The target is a GrpE protein homolog, possibly just one domain of it, with the sequence: MRQRLMKTLEERAKQGQANFVMTLLPVLDNLNLAVKASETDSSFEHLLVGVKGTARSFEQALMNVGVEPIAAIGADFNPEFHEAVEMVETDAENDGKIVGEFARGYKFGERLLRPARVQVGKGKVQTAGE

The starting design, an 89-residue minibinder, is: SEATRRRIIRLLASTLEQVLAALIQVNADAPLFGELYNALLELVELLKVGSPEEKREVQRILEAAEREARRRGQPAAERGIREVIRRFQ

The two are predicted to dock like this:
């Protein structure tokens, strides 16, 4: 009885941690937008270095508390972790593979915080019946 | 361009507000508290390149957050924000 209560309380604490961490993903998104803006002109070189460092440090901070980025470009599409927002024609080698990333996804332990929003290749060679 | 520079500063200031709000909410004993505090220090350092008007806005954001931490009875956040204000000046 008491051990089951303790396990339930631990699971609720993990759920609360995941919910709070999810509210921090917009922070990382804003930092990445600032990185992109800084890359438009070489006159922002010092600012770009600083903002990139901050974005990397913040992502690492989330990883230190259990957040993991979802592998995207080069990986096989997996609807459990990825949301396909676009399909593009590719060679057979990239059929079913992620060829672009519109928004990075994250998970917290086994829990999906948000899927990666991706562009998936659709190969145009060879029927499966061969 | 100057428009792009102002956009970058606005994004960083908005990010600062979000990190401050999170710092006030998180348990001071949680590892995430220290990580948010470090992000805060990095953000204010970046924001030092802002115009005098932009820096006055950052100062207002920091001071509002300090008042909110005090209002909520969050002494670790209040002390941390006060130190950030000192470093920004």
């Amino acid at each position: 009885m008491r051990q089951r209560l303790m396990k339930t309380l631990e699971e609720r604490a993990k759920q609360g941690q995941a919910n709070f961490v999810m509210t921090l993903l917009p922070v990382l998104d804003n930092l990445n937008l600032a990185v992109k803006a800084s890359e438009t002109d070489s006159s922002f070189e010092h600012l770009l270095v600083g903002v990139k460092g901050t974005a990397r440090s913040f992502e690492q901070a989330l990883m230190n508390v259990g957040v993991e980025p979802i592998a995207a470009i080069g990986a096989d599409f997996n609807p459990e972790f990825h949301e396909a927002v676009e399909m593009v024609e590719t060679d057979a080698e990239n059929d079913g593979k992620i060829v672009g990333e519109f928004a990075r996804g994250y998970k917290f332990g086994e829990r999906l915080l948000r899927p990666a929003r991706v562009q998936v290749g659709k190969g145009k060679v060879q029927t499966a019946g061969e | 361009s100057e428009a792009t520079r102002r956009r970058i500063i606005r994004l960083l200031a908005s990010t600062l507000e979000q990190v401050l709000a999170a710092l006030i909410q998180v348990n001071a004993d949680a590892p995430l508290f220290g990580e948010l505090y470090n992000a805060l220090l990095e953000l204010v350092e970046l924001l030092k390149v802002g115009s005098p008007e932009e820096k006055r806005e950052v100062q207002r954001i920091l001071e509002a957050a300090e008042r909110e931490a005090r209002r909520r009875g969050q002494p670790a956040a209040e002390r941390g924000i006060r130190e950030v204000i000192r470093r920004f000046q």

Every structure and binding outcome described here is a computational prediction, not a measurement.

How does the starting design, our first template, fare with glutamate in place of Thr15 in its first helix?

Result: The mutant ranks far lower, so the template stays. Binder Thr15 rests against target Leu31, but with glutamate no reliable complex is predicted. A longer, charged side chain probably fits poorly against this nonpolar surface.

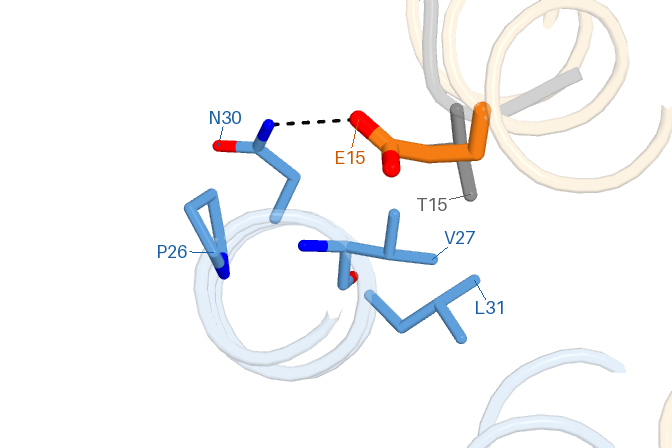
Glutamate in place of Thr15 near target Val27, Asn30 and Leu31, with the old side chain gray, the new one orange and target residues blue. Here and below, any dashes link polar atoms that lie close in one sampled model; some don't hold up in repeat predictions, and the text doesn't count them.

What follows from leucine in place of binder Arg5, lysine in place of Arg7, leucine in place of Val26 and isoleucine in place of Glu35?

Result: Predicted affinity is lower, and the swaps are dropped. In the template, Arg5 and Val26 meet target Phe44 and Phe20 respectively, while Arg7 is peripheral. Binder Glu35 hydrogen-bonds to target Asn64, which an isoleucine side chain cannot do. The mutant's placement is uncertain, and no single swap can be blamed.

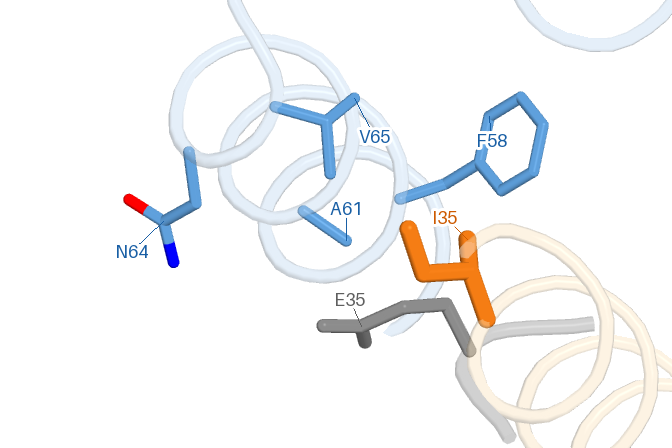
Isoleucine in place of Glu35, with target Phe58, Ala61, Asn64 and Val65.

Suppose the binder's second helix takes alanine in place of both Glu35 and Leu43, glutamate in place of Leu36 and lysine in place of Leu46. How does it rank?

Result: It ranks far below the template, which is kept, and has no dependable pose. Binder Leu36 normally covers target Phe58, and Leu46 covers target Gly50 and Val51. Charging both nonpolar contacts is a plausible cause, though the alanines also remove Glu35's hydrogen bond and trim the marginal Leu43.

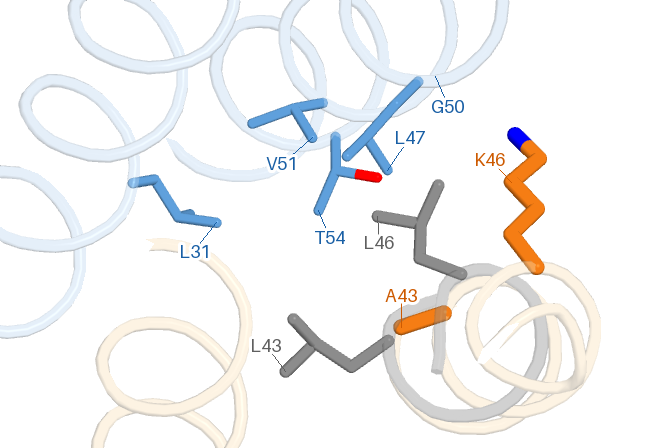
Lysine in place of Leu46 and alanine in place of Leu43, overlaid on the template's pose near target Leu47, Gly50, Val51 and Thr54.

What does glutamate in place of Leu12, in the binder's first helix, do?

Result: This mutant is far inferior by the score and is discarded. The leucine lies against target Val51, and with glutamate the prediction finds no convincing fit. Burying a carboxylate beside a valine likely costs it water without supplying a polar partner.

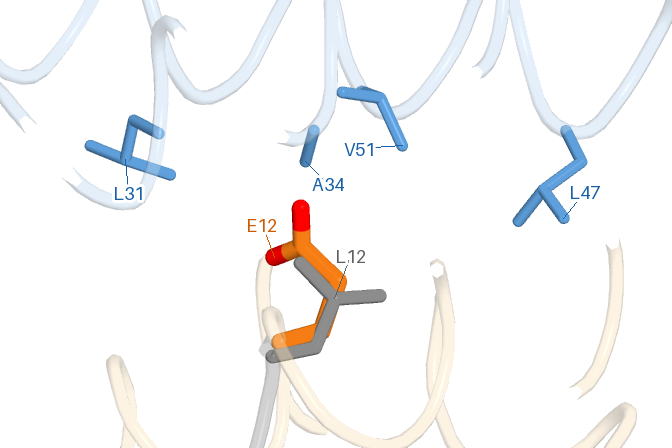
Glutamate in place of Leu12, with target Leu31, Ala34, Leu47 and Val51.

How does the binder respond to tyrosine in place of Arg5 and isoleucine in place of Leu46?

Result: It ranks lower, leaving the template unchanged. The original residues contact target Phe44 and the Gly50–Val51 patch, respectively. Both replacements could in principle pack on such surfaces, yet the mutant's pose is unreliable. Shape may matter, but the contacts do not settle the cause.

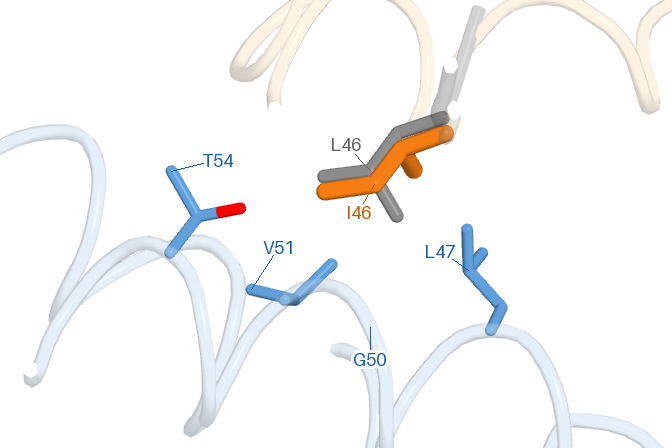
Isoleucine in place of Leu46, with target Leu47, Gly50, Val51 and Thr54.

What about alanine in place of binder Ile8, lysine in place of Ala22, valine in place of Leu32 and isoleucine in place of Leu46?

Result: Predicted affinity is far lower, with no trustworthy complex, so the template stands. Binder Ile8 nestles among target Ala37, Ser38, Phe44 and Leu47, while Leu32 reaches target Phe20 and Leu24. Shrinking both may strip packing from each end of the site, although the lysine near target Phe20 and the reshaped residue 46 could contribute.

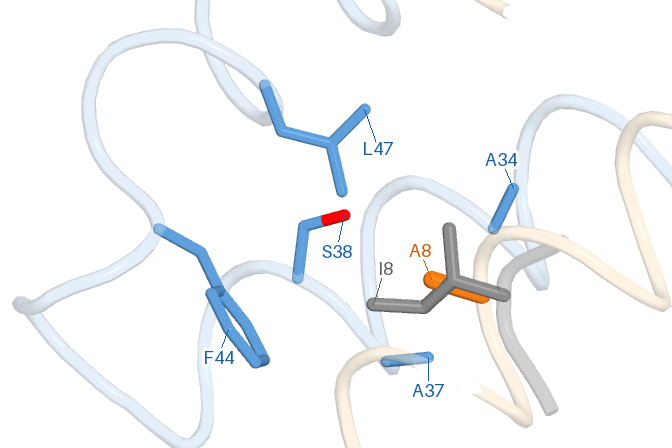
Alanine in place of Ile8, with target Ala37, Ser38, Phe44 and Leu47.

Where does leucine in place of Val19, in the binder's first helix, leave the design?

Result: It ranks about level and is not adopted. The longer side chain keeps valine's contact with target Val27 and also reaches target Phe58, but binder Glu42 stops packing on target Thr54. Gain and loss may cancel.

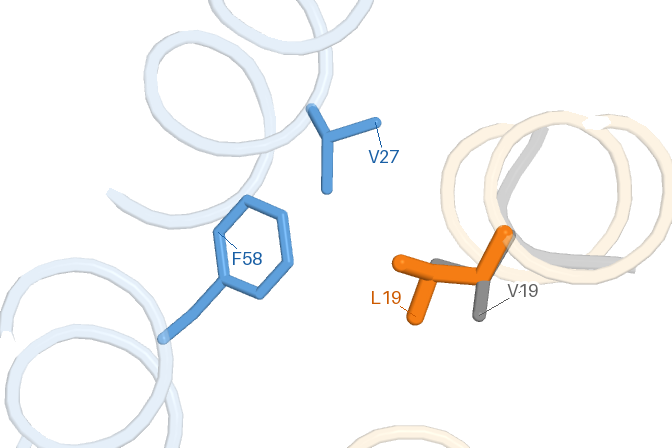
Leucine in place of Val19, with target Val27 and Phe58.

What happens with glutamate in place of both binder Arg5 and Arg7, alanine in place of Leu11 and tyrosine in place of Leu36?

Result: The mutant is far inferior by the score, and the template remains. No clear pose emerges. The swaps reverse two charges, shorten the residue covering target Leu33 and Ala34, and put a hydroxyl-bearing ring where leucine meets target Phe58. Their effects cannot be separated.

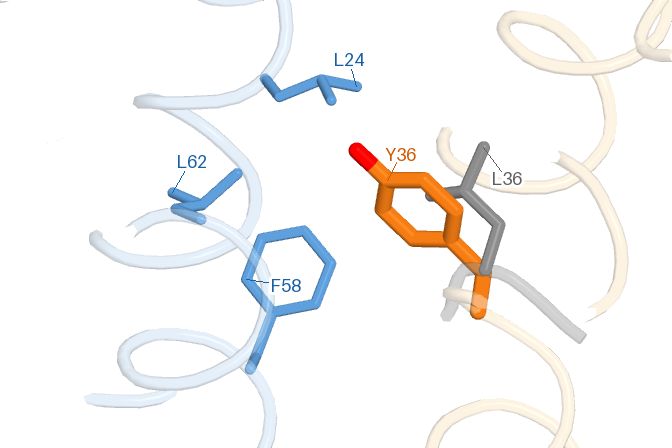
Tyrosine in place of Leu36, overlaid on the template's pose near target Leu24, Phe58 and Leu62.

How does leucine in place of Val26, in the loop after the binder's first helix, fare alone?

Result: Predicted affinity is far higher, and this mutant becomes the template. Like valine, leucine touches target Phe20. Elsewhere, binder Ala22 gains contact with that ring and Leu46 with target Leu47, while binder Gln18 and Gln25 lose packing and Glu35 loses its hydrogen bond. The binder may be seating itself differently, though the contacts hardly explain so large a gain. The earlier setback involving this swap therefore seems to depend on its companions.

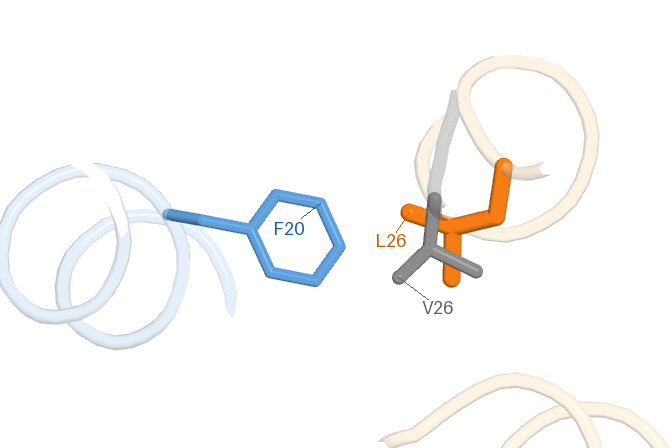
Leucine in place of Val26, with target Phe20.

What is the effect of glutamate in place of Leu36, in the binder's second helix, by itself?

Result: The mutant ranks far lower and is set aside. In the current template, Leu36 touches both target Phe20 and Phe58, whereas the mutant has no credible pose. This aromatic patch appears unable to accommodate a negative charge.

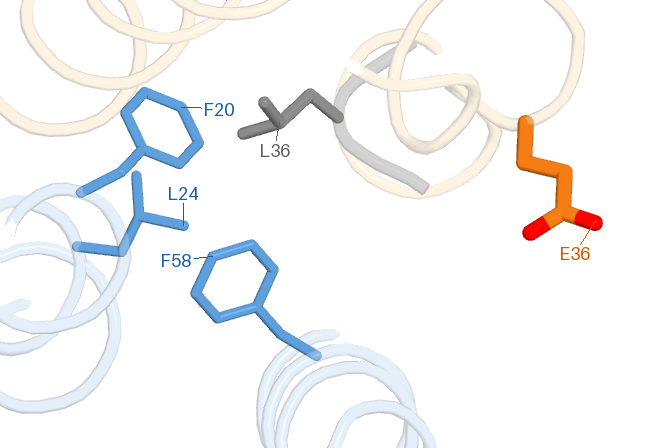
Glutamate in place of Leu36, overlaid on the template's pose near target Phe20, Leu24 and Phe58.

How do aspartate in place of binder Ile8 and tyrosine in place of Ser14 compare with the template?

Result: The pair is far inferior by the score, yields no reliable complex and is not kept. Aspartate brings charge to the largely nonpolar pocket around target Phe44 and Leu47. That seems the likelier problem, since binder Ser14 only grazes target Asn30, but the bulky tyrosine cannot be cleared.

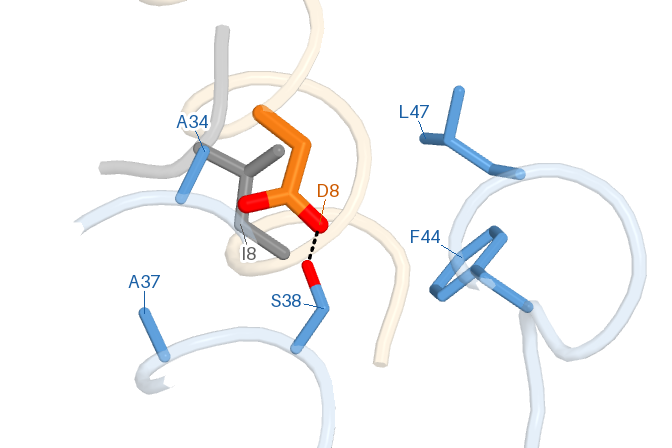
Aspartate in place of Ile8, with target Ala37, Ser38, Phe44 and Leu47.

What comes of threonine in place of binder Ser14 together with isoleucine in place of Val49?

Result: This mutant ranks higher and takes over as template. Threonine, like serine, only brushes target Asn30. In the second helix, Ile49 reaches target Leu47, where valine makes no lasting contact. The added nonpolar packing could explain the gain, but neither swap is tested alone.

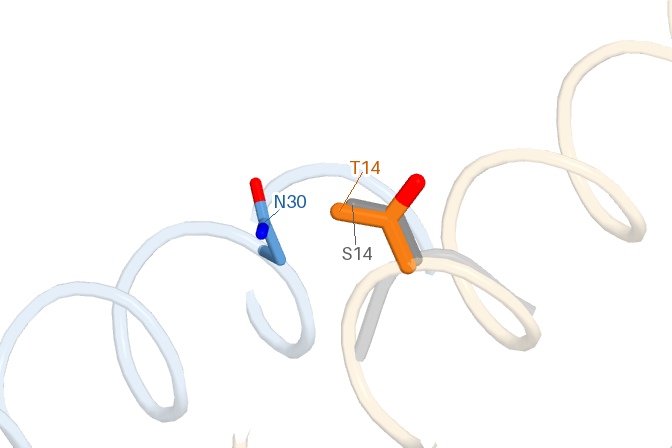
Threonine in place of Ser14, with target Asn30.

How does the design do with methionine in place of Ala30 in the binder's loop?

Result: Predicted affinity is lower, so the template holds. Neither residue touches the target consistently, yet binder Thr15, Leu32 and Ala39 lose contact with target Val27, Ala61 and Phe58, respectively. The effect looks indirect, perhaps through a shift in the loop.

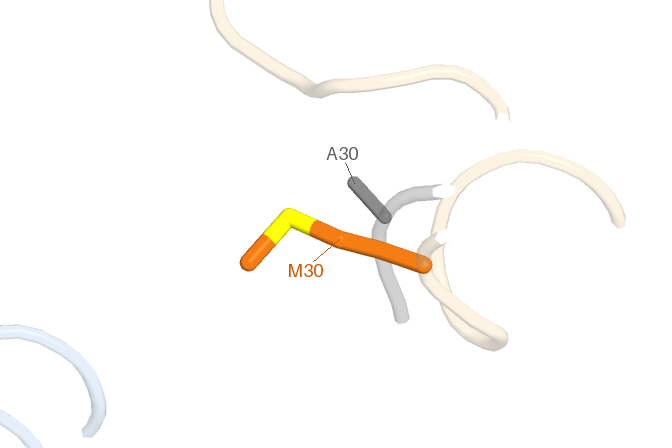
Methionine in place of Ala30, with no target residue close enough to draw.

And if methionine in place of binder Ala30 is paired with serine in place of Leu11?

Result: The pair also ranks below the template and is dropped. Serine keeps leucine's contact with target Ala34, gives up target Leu33 and hydrogen-bonds to the backbone of target Asn30. Binder Leu12 gains contact with target Ala34, but Thr15 and Ala39 lose the same contacts as before. Since methionine alone ranks lower too, serine need not be at fault.

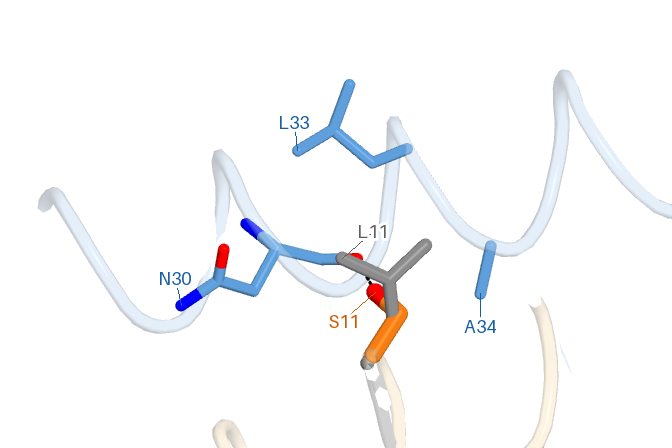
Serine in place of Leu11, with target Asn30, Leu33 and Ala34.

What do valine in place of binder Ile8 and threonine in place of Leu46 achieve?

Result: Predicted affinity is far lower, and neither swap is retained. Valine still touches target Ala37 and Leu47 but no longer Ser38 or Phe44, and binder Thr4 also leaves that phenylalanine. Threonine loses target Leu47 while hydrogen-bonding to target Thr54 and the Gly50 backbone. The new bonds apparently cannot repay the lost nonpolar packing.

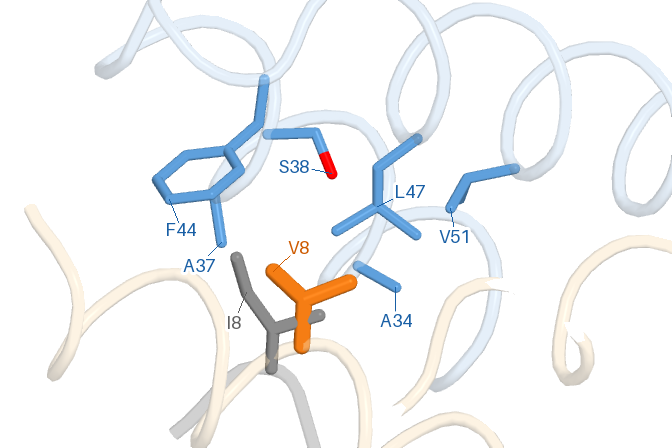
Valine in place of Ile8, with target Ala37, Ser38, Phe44 and Leu47.

How does the binder rank with serine in place of Leu11, alanine in place of Thr15, methionine in place of Ala30 and aspartate in place of Glu42?

Result: It is superior by the score, and all four swaps enter the template. Binder Ser11 touches target Ala34, Met30 still has no steady contact, and Ala15 only skims target Val27 and Leu31, where threonine packs. Binder Asp42 keeps the hydrogen bond to target Thr54 and also packs against it. Binder Leu12 gains contact with target Ala34 and Thr14 with target Asn30, while Gln18 bonds to the backbone of target Val27.

Because serine and methionine together rank lower, the turnaround appears to need alanine, aspartate or both. Shorter side chains may let the helices settle closer to the target.

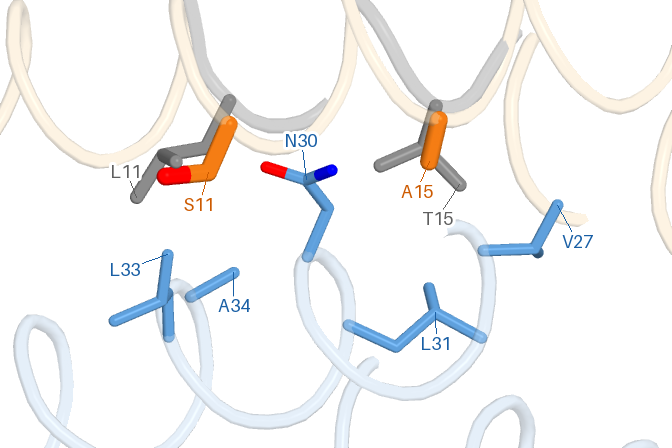
Serine in place of Leu11 and alanine in place of Thr15, with target Val27, Asn30, Leu31, Leu33 and Ala34.

What does alanine in place of Leu26 in the binder's loop do?

Result: Predicted affinity is essentially unchanged, and leucine stays. Alanine still touches target Phe20, so bulk is evidently unnecessary here in this template. The earlier gain may owe more to removing valine, whose branching near the backbone could constrain the loop.

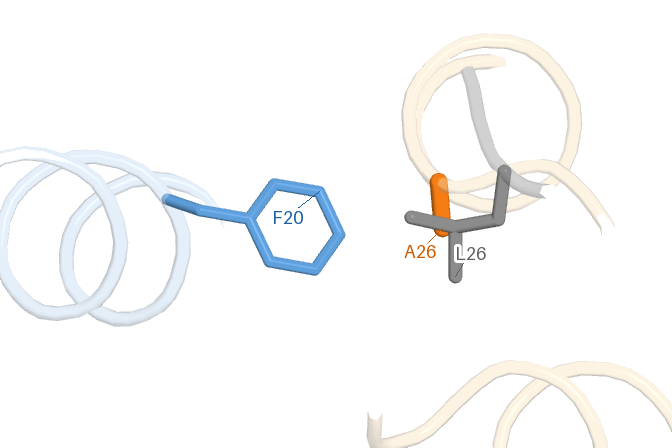
Alanine in place of Leu26, with target Phe20.

How does leucine in place of Ala39, in the binder's second helix, compare?

Result: The mutant is comparable by the score and is not carried forward. Either residue contacts target Phe58. Binder Thr4 picks up target Asp41, while binder Asp42 loses its hydrogen bond to target Thr54. There seems to be room for a larger side chain, but no net benefit.

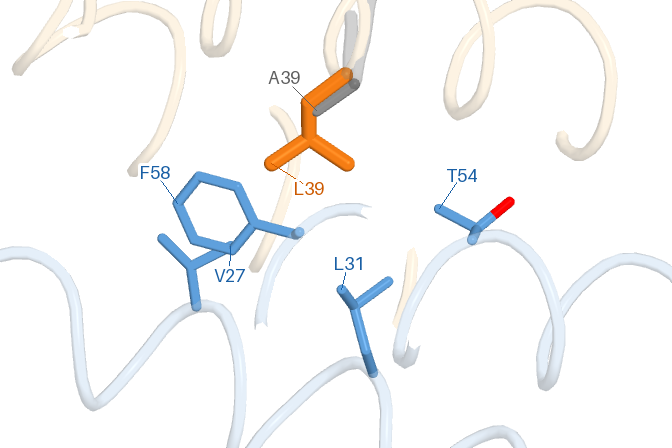
Leucine in place of Ala39, with target Val27, Leu31, Thr54 and Phe58.

What results from tyrosine in place of binder Ser1, leucine in place of Ser11, phenylalanine in place of Leu36 and glutamate in place of Leu46?

Result: The mutant ranks far lower, and the template is kept. Tyrosine trades a backbone hydrogen bond to target Asp41 for packing on target Ser43 and Phe44. The restored leucine adds target Asn30 and Leu33, and phenylalanine spreads beyond target Phe58 to Phe20, Leu24, Ala61 and Leu62. Glutamate, however, loses target Leu47 and Val51, and binder Gln18 loses its bond to the target backbone. The charge at position 46 is a reasonable but unproven suspect, and broader contact does not guarantee a better rank.

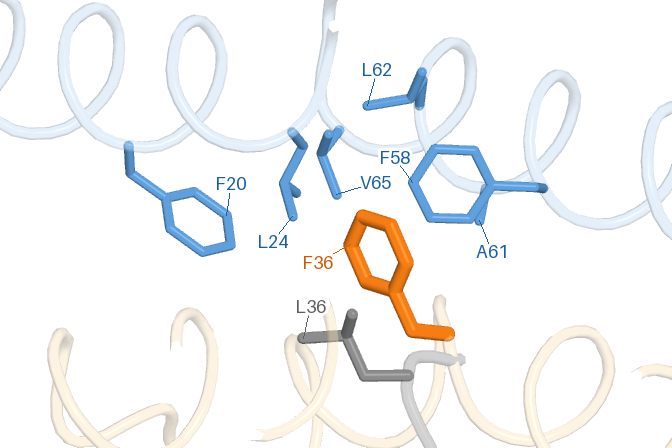
Phenylalanine in place of Leu36, with target Phe20, Leu24, Phe58, Ala61 and Leu62.

The best design overall is the standing template, which carries Ser11, Thr14, Ala15, Leu26, Met30, Asp42 and Ile49. It ranks far higher than the starting design, and its interface is confidently predicted.

Its sequence is: SEATRRRIIRSLATALEQVLAALIQLNADMPLFGELYNALLDLVELLKIGSPEEKREVQRILEAAEREARRRGQPAAERGIREVIRRFQ

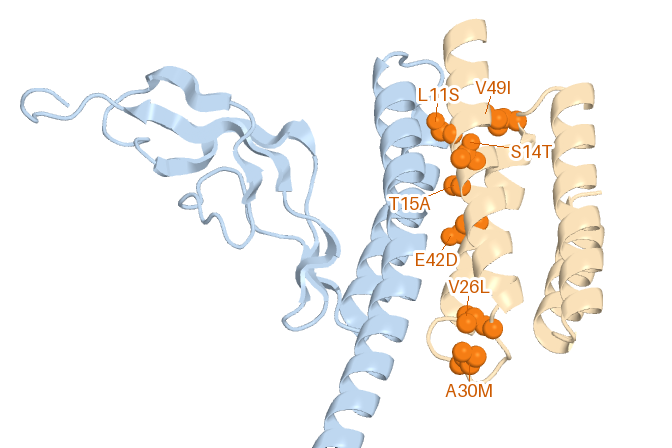
The final complex, with the target pale blue, the binder pale orange and side chains that differ from the start as orange spheres.

For this target, the predictions favor two binder helices and their connecting loop covering a mostly nonpolar surface. At one end, binder Ile8 fills the pocket by target Phe44 and Leu47, with Leu12, Leu46 and Ile49 extending the nonpolar cover. Every mutant altering position 8 or 46 ranks lower, though always with other swaps present. At the other end, binder Leu36 meets target Phe58, while Ala22, Leu26 and Leu32 gather around target Phe20. Leucine is preferred to valine at position 26, where alanine also serves.

Between these ends, the favored design has small residues at binder positions 11 and 15, as part of a combination. Its polar side chains have partners, with binder Gln18 bonding to target Asn30 and the Val27 backbone, and binder Asp42 to target Thr54. Extra bulk at binder position 19 or 39 brings no predicted advantage. Above all, the predictions argue against negative charge on the nonpolar face, since glutamate at binder position 12, 15 or 36 is enough on its own to lower predicted affinity sharply.